Engineer: What surface of the target does the binder cover?

Analyst: A largely helical face of D-alanine--poly(phosphoribitol) ligase subunit 2 from Cyanophyceae, with hydrophobic side chains bordered by polar and charged ones. Nothing here is measured in a lab: the structures and the effect of every replacement are computed.

Engineer: The target sequence is: MTAEEIKPKIYSVVLSILPNTTEDQIADDSDIFALGLDSVNAMNLIFQLQDEFGVQFDMGEINLDNFRTVANIEELLKSKQSA

The starting design, a 94-residue minibinder, is: SVQDLLDAVLGAADELEAEVRREKEATAGVNPRKHRRFARALRKVQVLKLFRSFLAEELTDDELRRDIANARGGVAELRREFREIAASPDSDNN

Predicted complex (target, then binder):
């Protein structure tokens, strides 16, 4: 997957997970947990991202800071794909 | 209380985790497809528990009650997934 395709796929996954959130309501720095992400949706987000990008996150990488925003998720995914 | 509700959800998650772990171990080296499916289900339970812990520090009491209620449903859904894996035909690995 090219770097140009990473962010749009993150948005697709996040929007599919978040209840009552539309594309206009989320930006790169929006706090996803404030938009209604709960523990179940966070679990689903993690696994959908892993499936979509063909990666597996270490348990130490799974924390609020790494998944709080689209920008944070993008940085994490870039690090996993280049490692 | 919120703590009692949290304890109940965590207890249910712990029981499911133990059941899935036993099946994951039982299928190791015997049924690779079921083993991988159990391993994935086990990891889902572990991640759910982890975020449950993280969000306790981030949510208001009302948000936490909602998260706990959703988590109970999530554990039930993961238990259904576990049962579907356990019930799947062994020949599905053909």

How do they meet?

Analyst: The binder's second helix lies across the target's Phe33, Met43, Ile46, Phe47, Ile62 and Leu64, while its third helix reaches the target's Asp38 and Ser39. Each mutant is compared with the reference, the best design so far, which is initially this one.

Engineer: What does R40T/Q46L do to the binder?

Analyst: The modelled interaction gets much weaker. The binder's Arg40 lies against the target's Phe47 and forms a salt bridge with its Asp51, whereas the short threonine only grazes Phe47. Binder position 46 just brushes the target's Met59 either way, so the lost arginine is the likelier cause, though it is not isolated.

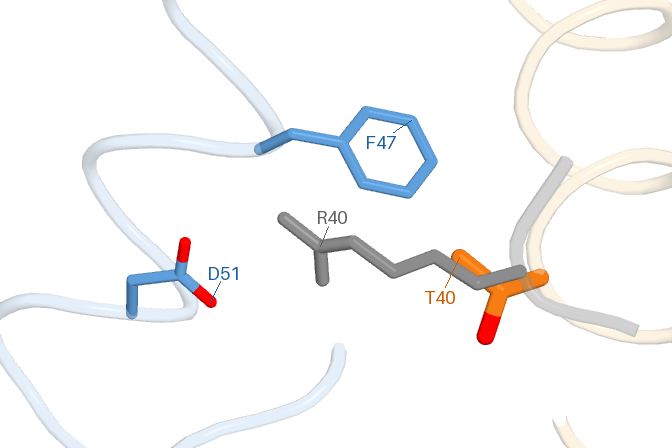
R40T near the target's Phe47 and Asp51, with the old side chain gray, the new one orange and target residues blue. Each close-up shows one of several predicted models, with close polar atoms joined by dashes; the text follows the consensus of the predictions, so the two can differ.

Engineer: And R40F/D67Y?

Analyst: That is predicted to weaken binding sharply, and the mutant has no reliable placement. Phenylalanine cannot keep the salt bridge, and a bulky tyrosine replaces the binder's Asp67, which hydrogen-bonds to the backbone and side chain of the target's Ser39. Either could be responsible.

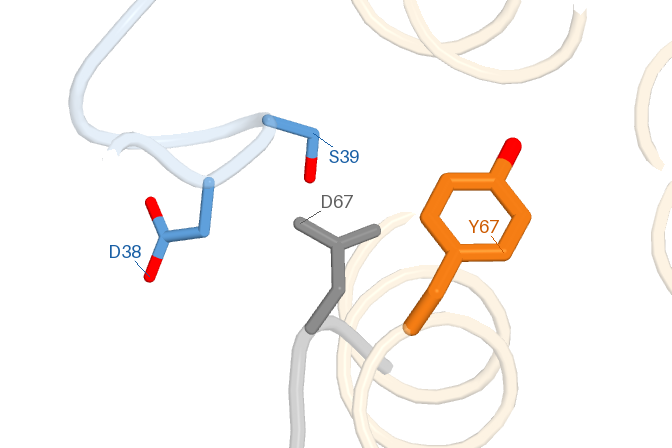
D67Y beside the target's Asp38 and Ser39.

Engineer: What about R40Y/V47Y?

Analyst: The modelled interaction gets weaker. The binder's Tyr40 still rests on the target's Phe47 but has no salt bridge. Its Tyr47 keeps valine's contacts with the target's Met43, Phe47, Met59 and Ile62, adding Ile46 and a hydrogen bond to Gln50. Meanwhile the binder's Leu78 leaves the target's Met43. The additions apparently fail to offset the losses.

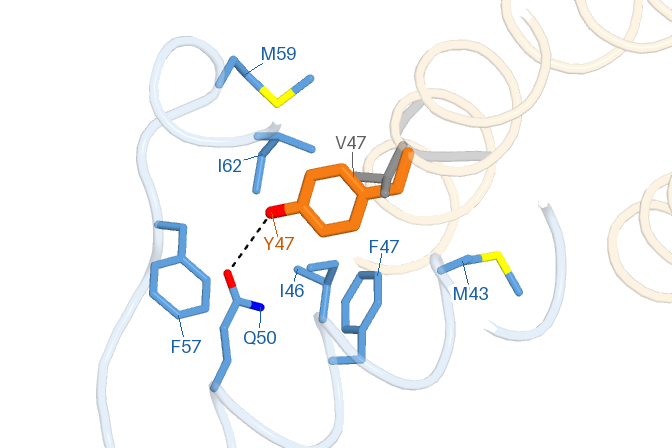
V47Y among the target's Met43, Ile46, Phe47, Gln50, Met59 and Ile62.

Engineer: How does L55F fare?

Analyst: Predicted binding is essentially unchanged. Like the binder's Leu55, the ring sits against the target's Phe33, Asp38 and Ser39, and it also reaches Leu37. This spot seems to have room for a larger hydrophobic group without rewarding it.

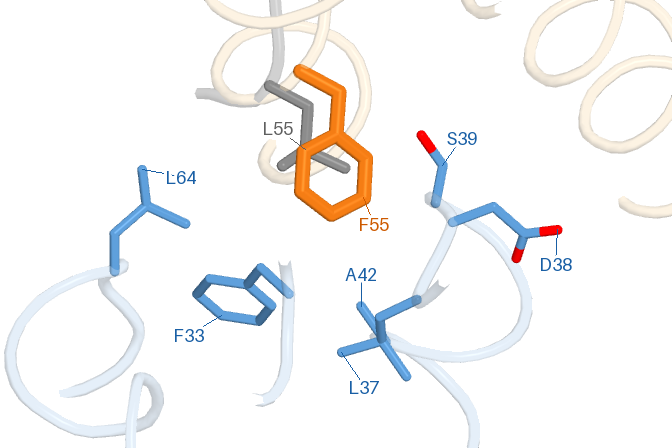
L55F with the target's Phe33, Leu37, Asp38 and Ser39.

Engineer: What happens with V47T/F51L?

Analyst: This pair is predicted to strengthen binding, and it becomes the reference. The binder's Thr47 stays on the target's Met43, Phe47 and Ile62 but lets go of Met59. Its Leu51 keeps the target's Ser39, Ala42 and Ile46 and gains Met43, giving up the ring's contacts with Phe33, Ile62 and Leu64. Compact side chains may let the helix seat better, but neither replacement can be credited alone.

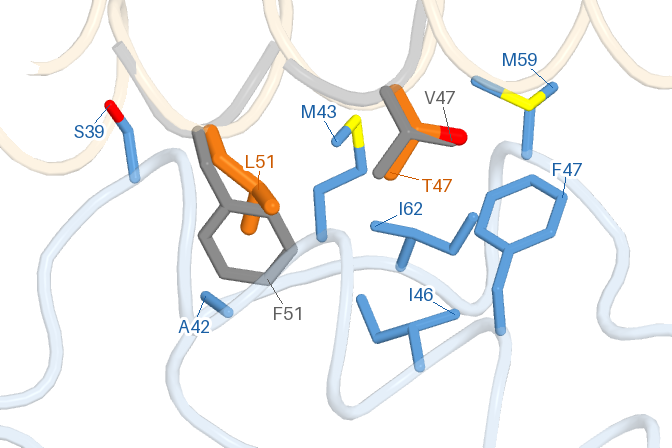
F51L and V47T against the target's Ser39, Ala42, Met43, Ile46, Phe47 and Ile62.

Engineer: On that background, what does R43Y do?

Analyst: It makes the modelled interaction far weaker. The binder's Arg43 lies on the target's Phe47 and Gln56 and hydrogen-bonds to the backbone of Phe57. Tyrosine preserves all that, adding Met59 and a hydrogen bond to Gln50. However, the binder's Arg40 loses both Phe47 and its salt bridge, and its Thr47 loses the target's Met43. The ring may fit only at its neighbors' expense.

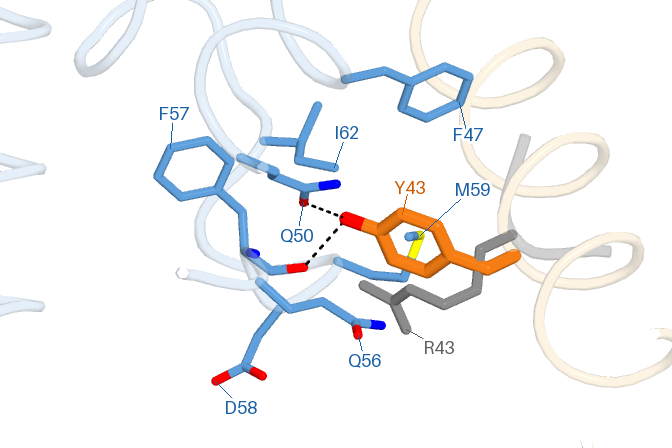
R43Y with the target's Phe47, Gln50, Gln56, Phe57 and Met59.

Engineer: And N70I, on the third helix?

Analyst: Predicted binding weakens greatly, leaving no trustworthy pose. The binder's Asn70 hydrogen-bonds to the target's Asp38. Isoleucine cannot, and a greasy group beside that carboxylate is probably a poor substitute for an amide.

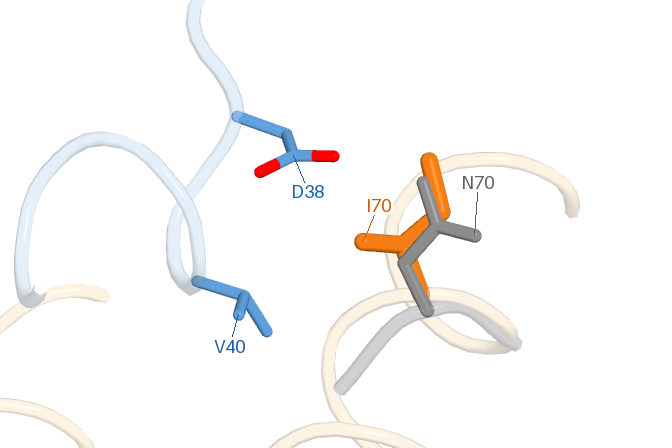
N70I laid onto the reference pose, near the target's Asp38 and Val40.

Engineer: What comes of T47L/L78Q?

Analyst: A much weaker modelled interaction. The binder's Leu47 retains threonine's contacts and adds the target's Ile46 and Met59, while its Gln78 only skims the target's Met43, which Leu78 rests against. Crowding at 47 or a polar group at a hydrophobic position could each explain it.

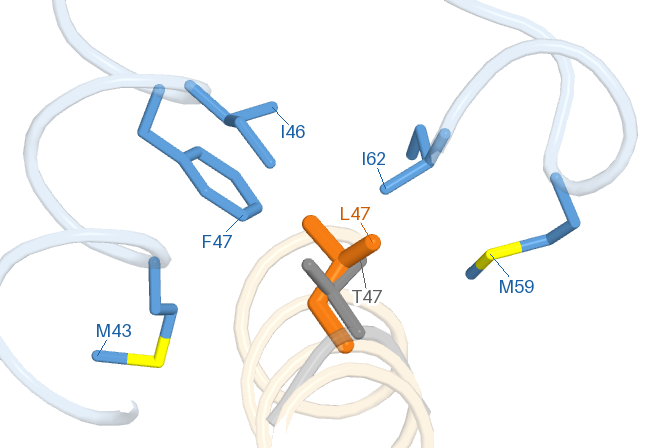
T47L among the target's Met43, Ile46, Phe47, Met59 and Ile62.

Engineer: How about L48V/D67E?

Analyst: These are predicted to weaken binding severely, and the binder's placement becomes uncertain. Valine has less reach than the binder's Leu48, which covers the target's Ser39 and Val40. Glutamate keeps the charge of the binder's Asp67, but its extra length may spoil the hydrogen bonds to Ser39. The two effects cannot be separated.

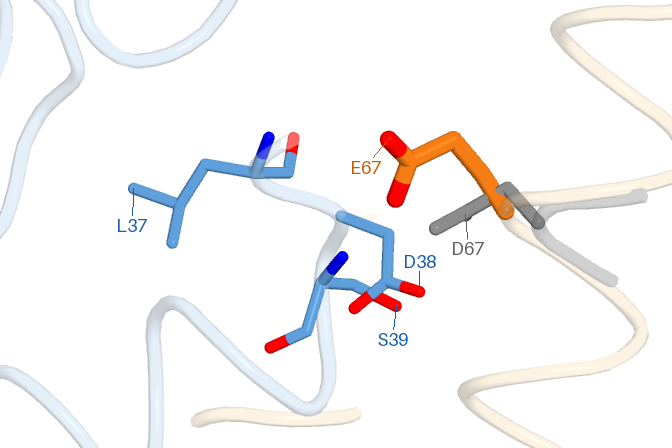
D67E laid onto the reference pose, by the target's Leu37, Asp38 and Ser39.

Engineer: What does G74M give?

Analyst: The modelled interaction gets far weaker, with no dependable pose. The binder's Gly74 lightly touches the target's Val40 despite having no side chain, which suggests too little room for methionine.

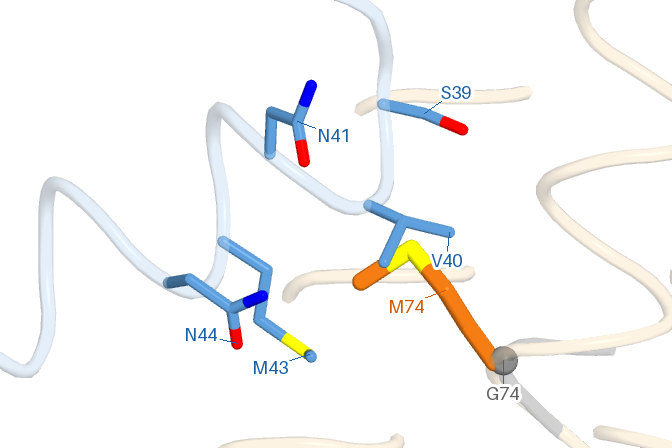
G74M laid onto the reference pose, near the target's Val40, Met43 and Asn44.

Engineer: And R43F?

Analyst: It is predicted to weaken binding. The ring contacts the target's Phe47, Met59 and Ile62, giving up arginine's contact with Gln56 and its hydrogen bond to the Phe57 backbone. Since tyrosine keeps that bond and fares worse, a rigid ring looks like the shared problem.

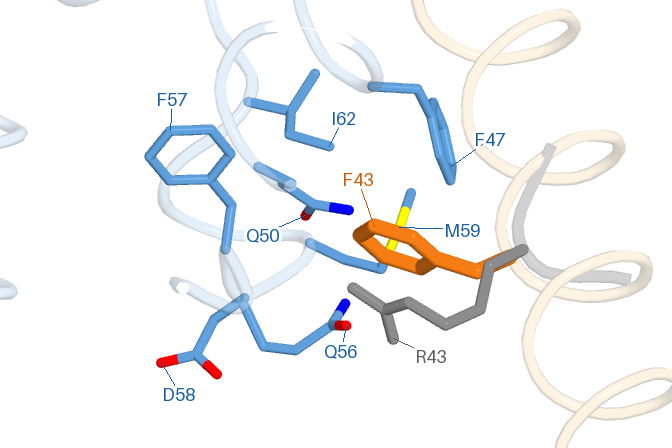
R43F with the target's Phe47, Gln56, Phe57, Met59 and Ile62.

Engineer: What is the result of Q46M/L50K?

Analyst: The modelled interaction gets stronger, so this mutant is now the reference. The binder's Met46 lies on the target's Met59, as Gln46 does by this stage. Where the binder's Leu50 rests on the target's Ile62, Lys50 hydrogen-bonds to the backbone of Met59 and Ile62. An amine suits exposed carbonyls and methionine suits a nonpolar neighbor, so either may contribute.

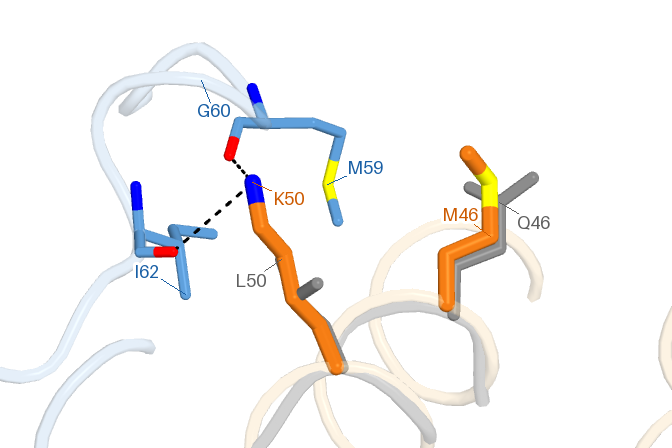
L50K and Q46M beside the target's Met59, Gly60 and Ile62.

Engineer: What if L51F restores the original ring?

Analyst: Predicted binding stays about level, and leucine remains. Phenylalanine trades the target's Met43 for Phe33, Asn63 and Leu64, while the binder's Leu55 loses touch with Leu64. Either side chain seems to serve. That hints that V47T mattered in the earlier pair, although the background has changed.

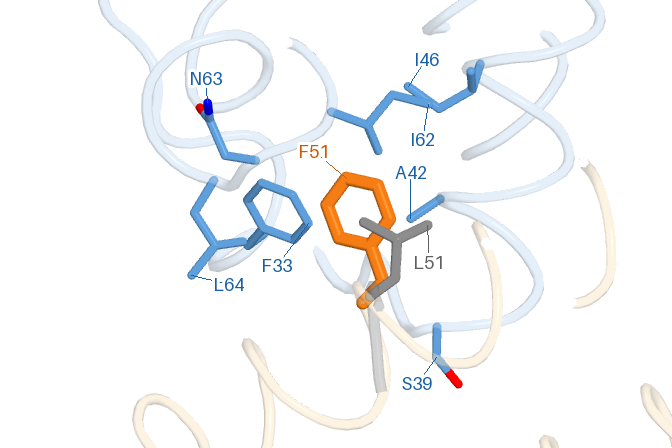
L51F among the target's Phe33, Ser39, Ala42, Ile46, Ile62, Asn63 and Leu64.

Engineer: And R52L?

Analyst: It is predicted to strengthen binding greatly, and it joins the reference. Arginine and leucine both lie against the target's Ser39. Elsewhere, the binder's Asp67 settles against the target's Asp38 and Ser39, its Lys50 gains packing with Met59, and its Leu78 leaves Met43. A compact, helix-friendly leucine may help the binder seat, but these shifts hardly explain so large a gain.

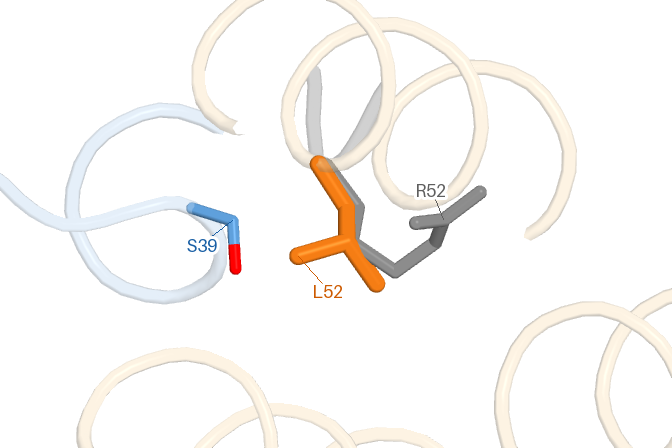
R52L next to the target's Ser39.

Engineer: What about D67L/A71M?

Analyst: The modelled interaction weakens drastically, and no pose is convincing. Leucine removes a negative charge close to the target's Asp38, but also the hydrogen bonds to its Ser39. Methionine adds bulk where the binder's Ala71 only grazes the target's Ser39 and Val40. Lost bonding, crowding or both may be at work.

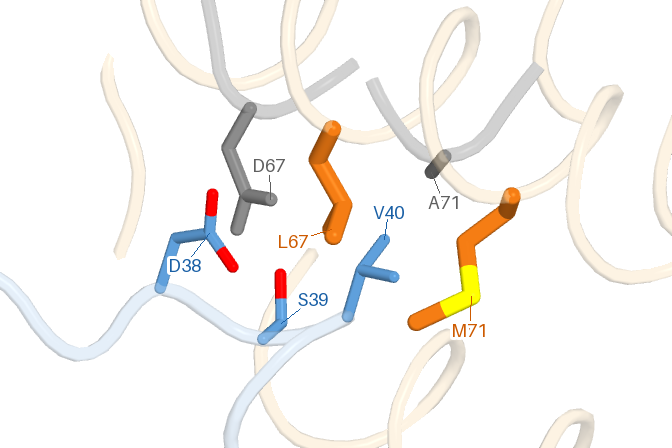
D67L and A71M by the target's Asp38, Ser39 and Val40.

Engineer: How does L51N/L55A turn out?

Analyst: Weaker, in the prediction. The binder's Asn51 hydrogen-bonds to the target's Ser39 but abandons leucine's contacts with Ala42, Met43 and Ile46. Its Ala55 only brushes Ser39, losing the target's Phe33, Asp38 and Leu64. New polar bonds apparently do not repay the lost hydrophobic cover.

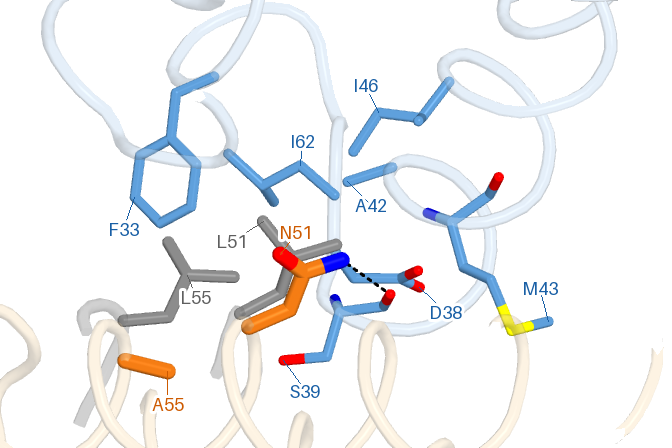
L51N and L55A with the target's Phe33, Asp38, Ser39, Ala42, Met43 and Ile46.

Engineer: And R43M?

Analyst: The modelled interaction hardly changes, so arginine stays. Methionine lies on the target's Phe47 and Met59, without the Gln56 contact or the bond to the Phe57 backbone. Taken with the aromatic mutants, this suggests that a long, flexible chain matters more here than charge or that bond.

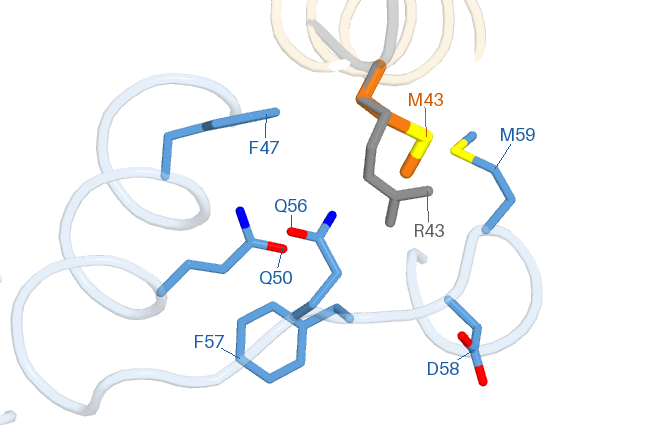
R43M with the target's Phe47, Gln56, Phe57 and Met59.

Engineer: What does K44V/L55F do?

Analyst: Together they are predicted to weaken binding substantially. The binder's Val44 keeps lysine's contact with the target's Phe47 and adds Met43, but the binder's Arg40 comes off Phe47. Its Phe55 gains the target's Leu37 and Ala42 while losing Leu64. L55F alone is neutral in the starting design, so suspicion falls on valine, a poor helix former, though the backgrounds differ.

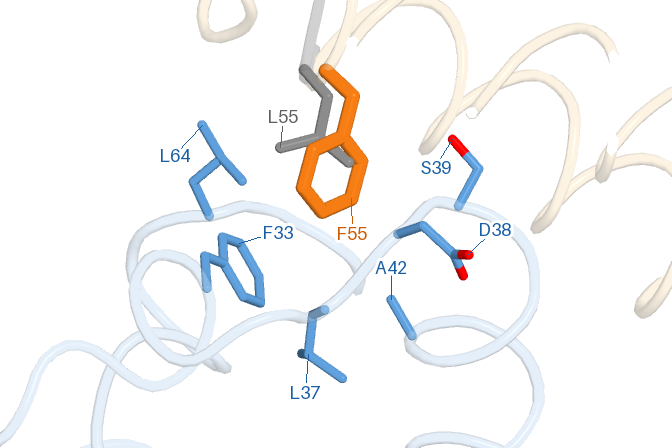
L55F among the target's Phe33, Leu37, Asp38, Ser39, Ala42 and Leu64.

Engineer: And L55S?

Analyst: The modelled interaction gets weaker. Serine hydrogen-bonds to the target's Ser39 but loses leucine's packing on Phe33, Asp38 and Leu64, and the binder's Leu52 also slips off Ser39. This position seems to need hydrophobic bulk.

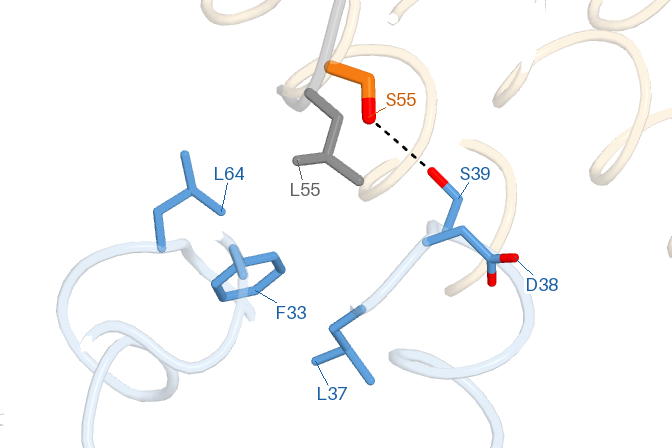
L55S with the target's Phe33, Asp38, Ser39 and Leu64.

Engineer: Which design is best overall?

Analyst: The one carrying Q46M/V47T/L50K/F51L/R52L. Its interface is confidently modelled, and its predicted binding is far stronger than the starting design's. Its sequence is: SVQDLLDAVLGAADELEAEVRREKEATAGVNPRKHRRFARALRKVMTLKKLLSFLAEELTDDELRRDIANARGGVAELRREFREIAASPDSDNN

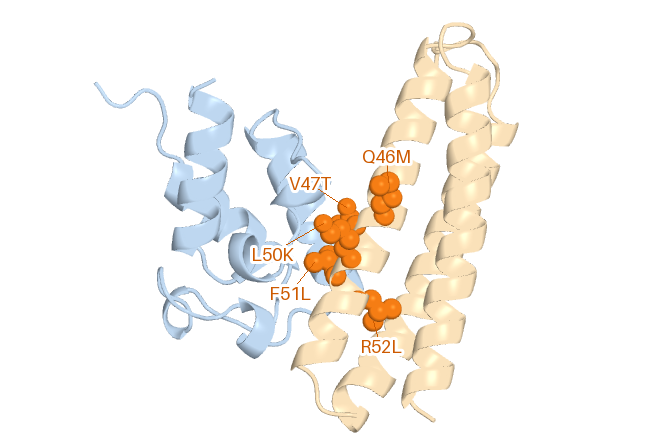
The whole final complex, with the target pale blue, the binder pale orange and side chains that differ from the start as orange spheres.

Engineer: So what does this target want from a binder?

Analyst: The predictions favor a helix with well-fitted hydrophobic side chains in its middle. That means leucine or phenylalanine at binder positions 51 and 55, over the target's Ile46 and Phe33, and leucine at 52 by its Ser39, the clearest single gain. A compact threonine at 47 and the native leucine at 48 complete that patch, though neither is tested alone.

Around it, they favor Arg40 on the binder, pairing with the target's Asp51, a flexible arginine or methionine at 43 over the target's Phe47, and Met46 with Lys50 along the target's Met59 and Ile62. On the binder's third helix, they favor keeping Asp67 and Asn70 hydrogen-bonded to the target's Ser39 and Asp38. The binder's Phe54 and Glu58 also meet the target's Leu64 and Arg68, respectively, but are never varied.

They argue against rings at binder position 43, a small polar side chain at 55, a hydrophobic one at 70 and bulk at 74. Less certainly, they disfavor enlarging 47 or 71 and putting valine at 44. Extra contacts alone are a poor guide, especially when they displace those a neighbor already makes.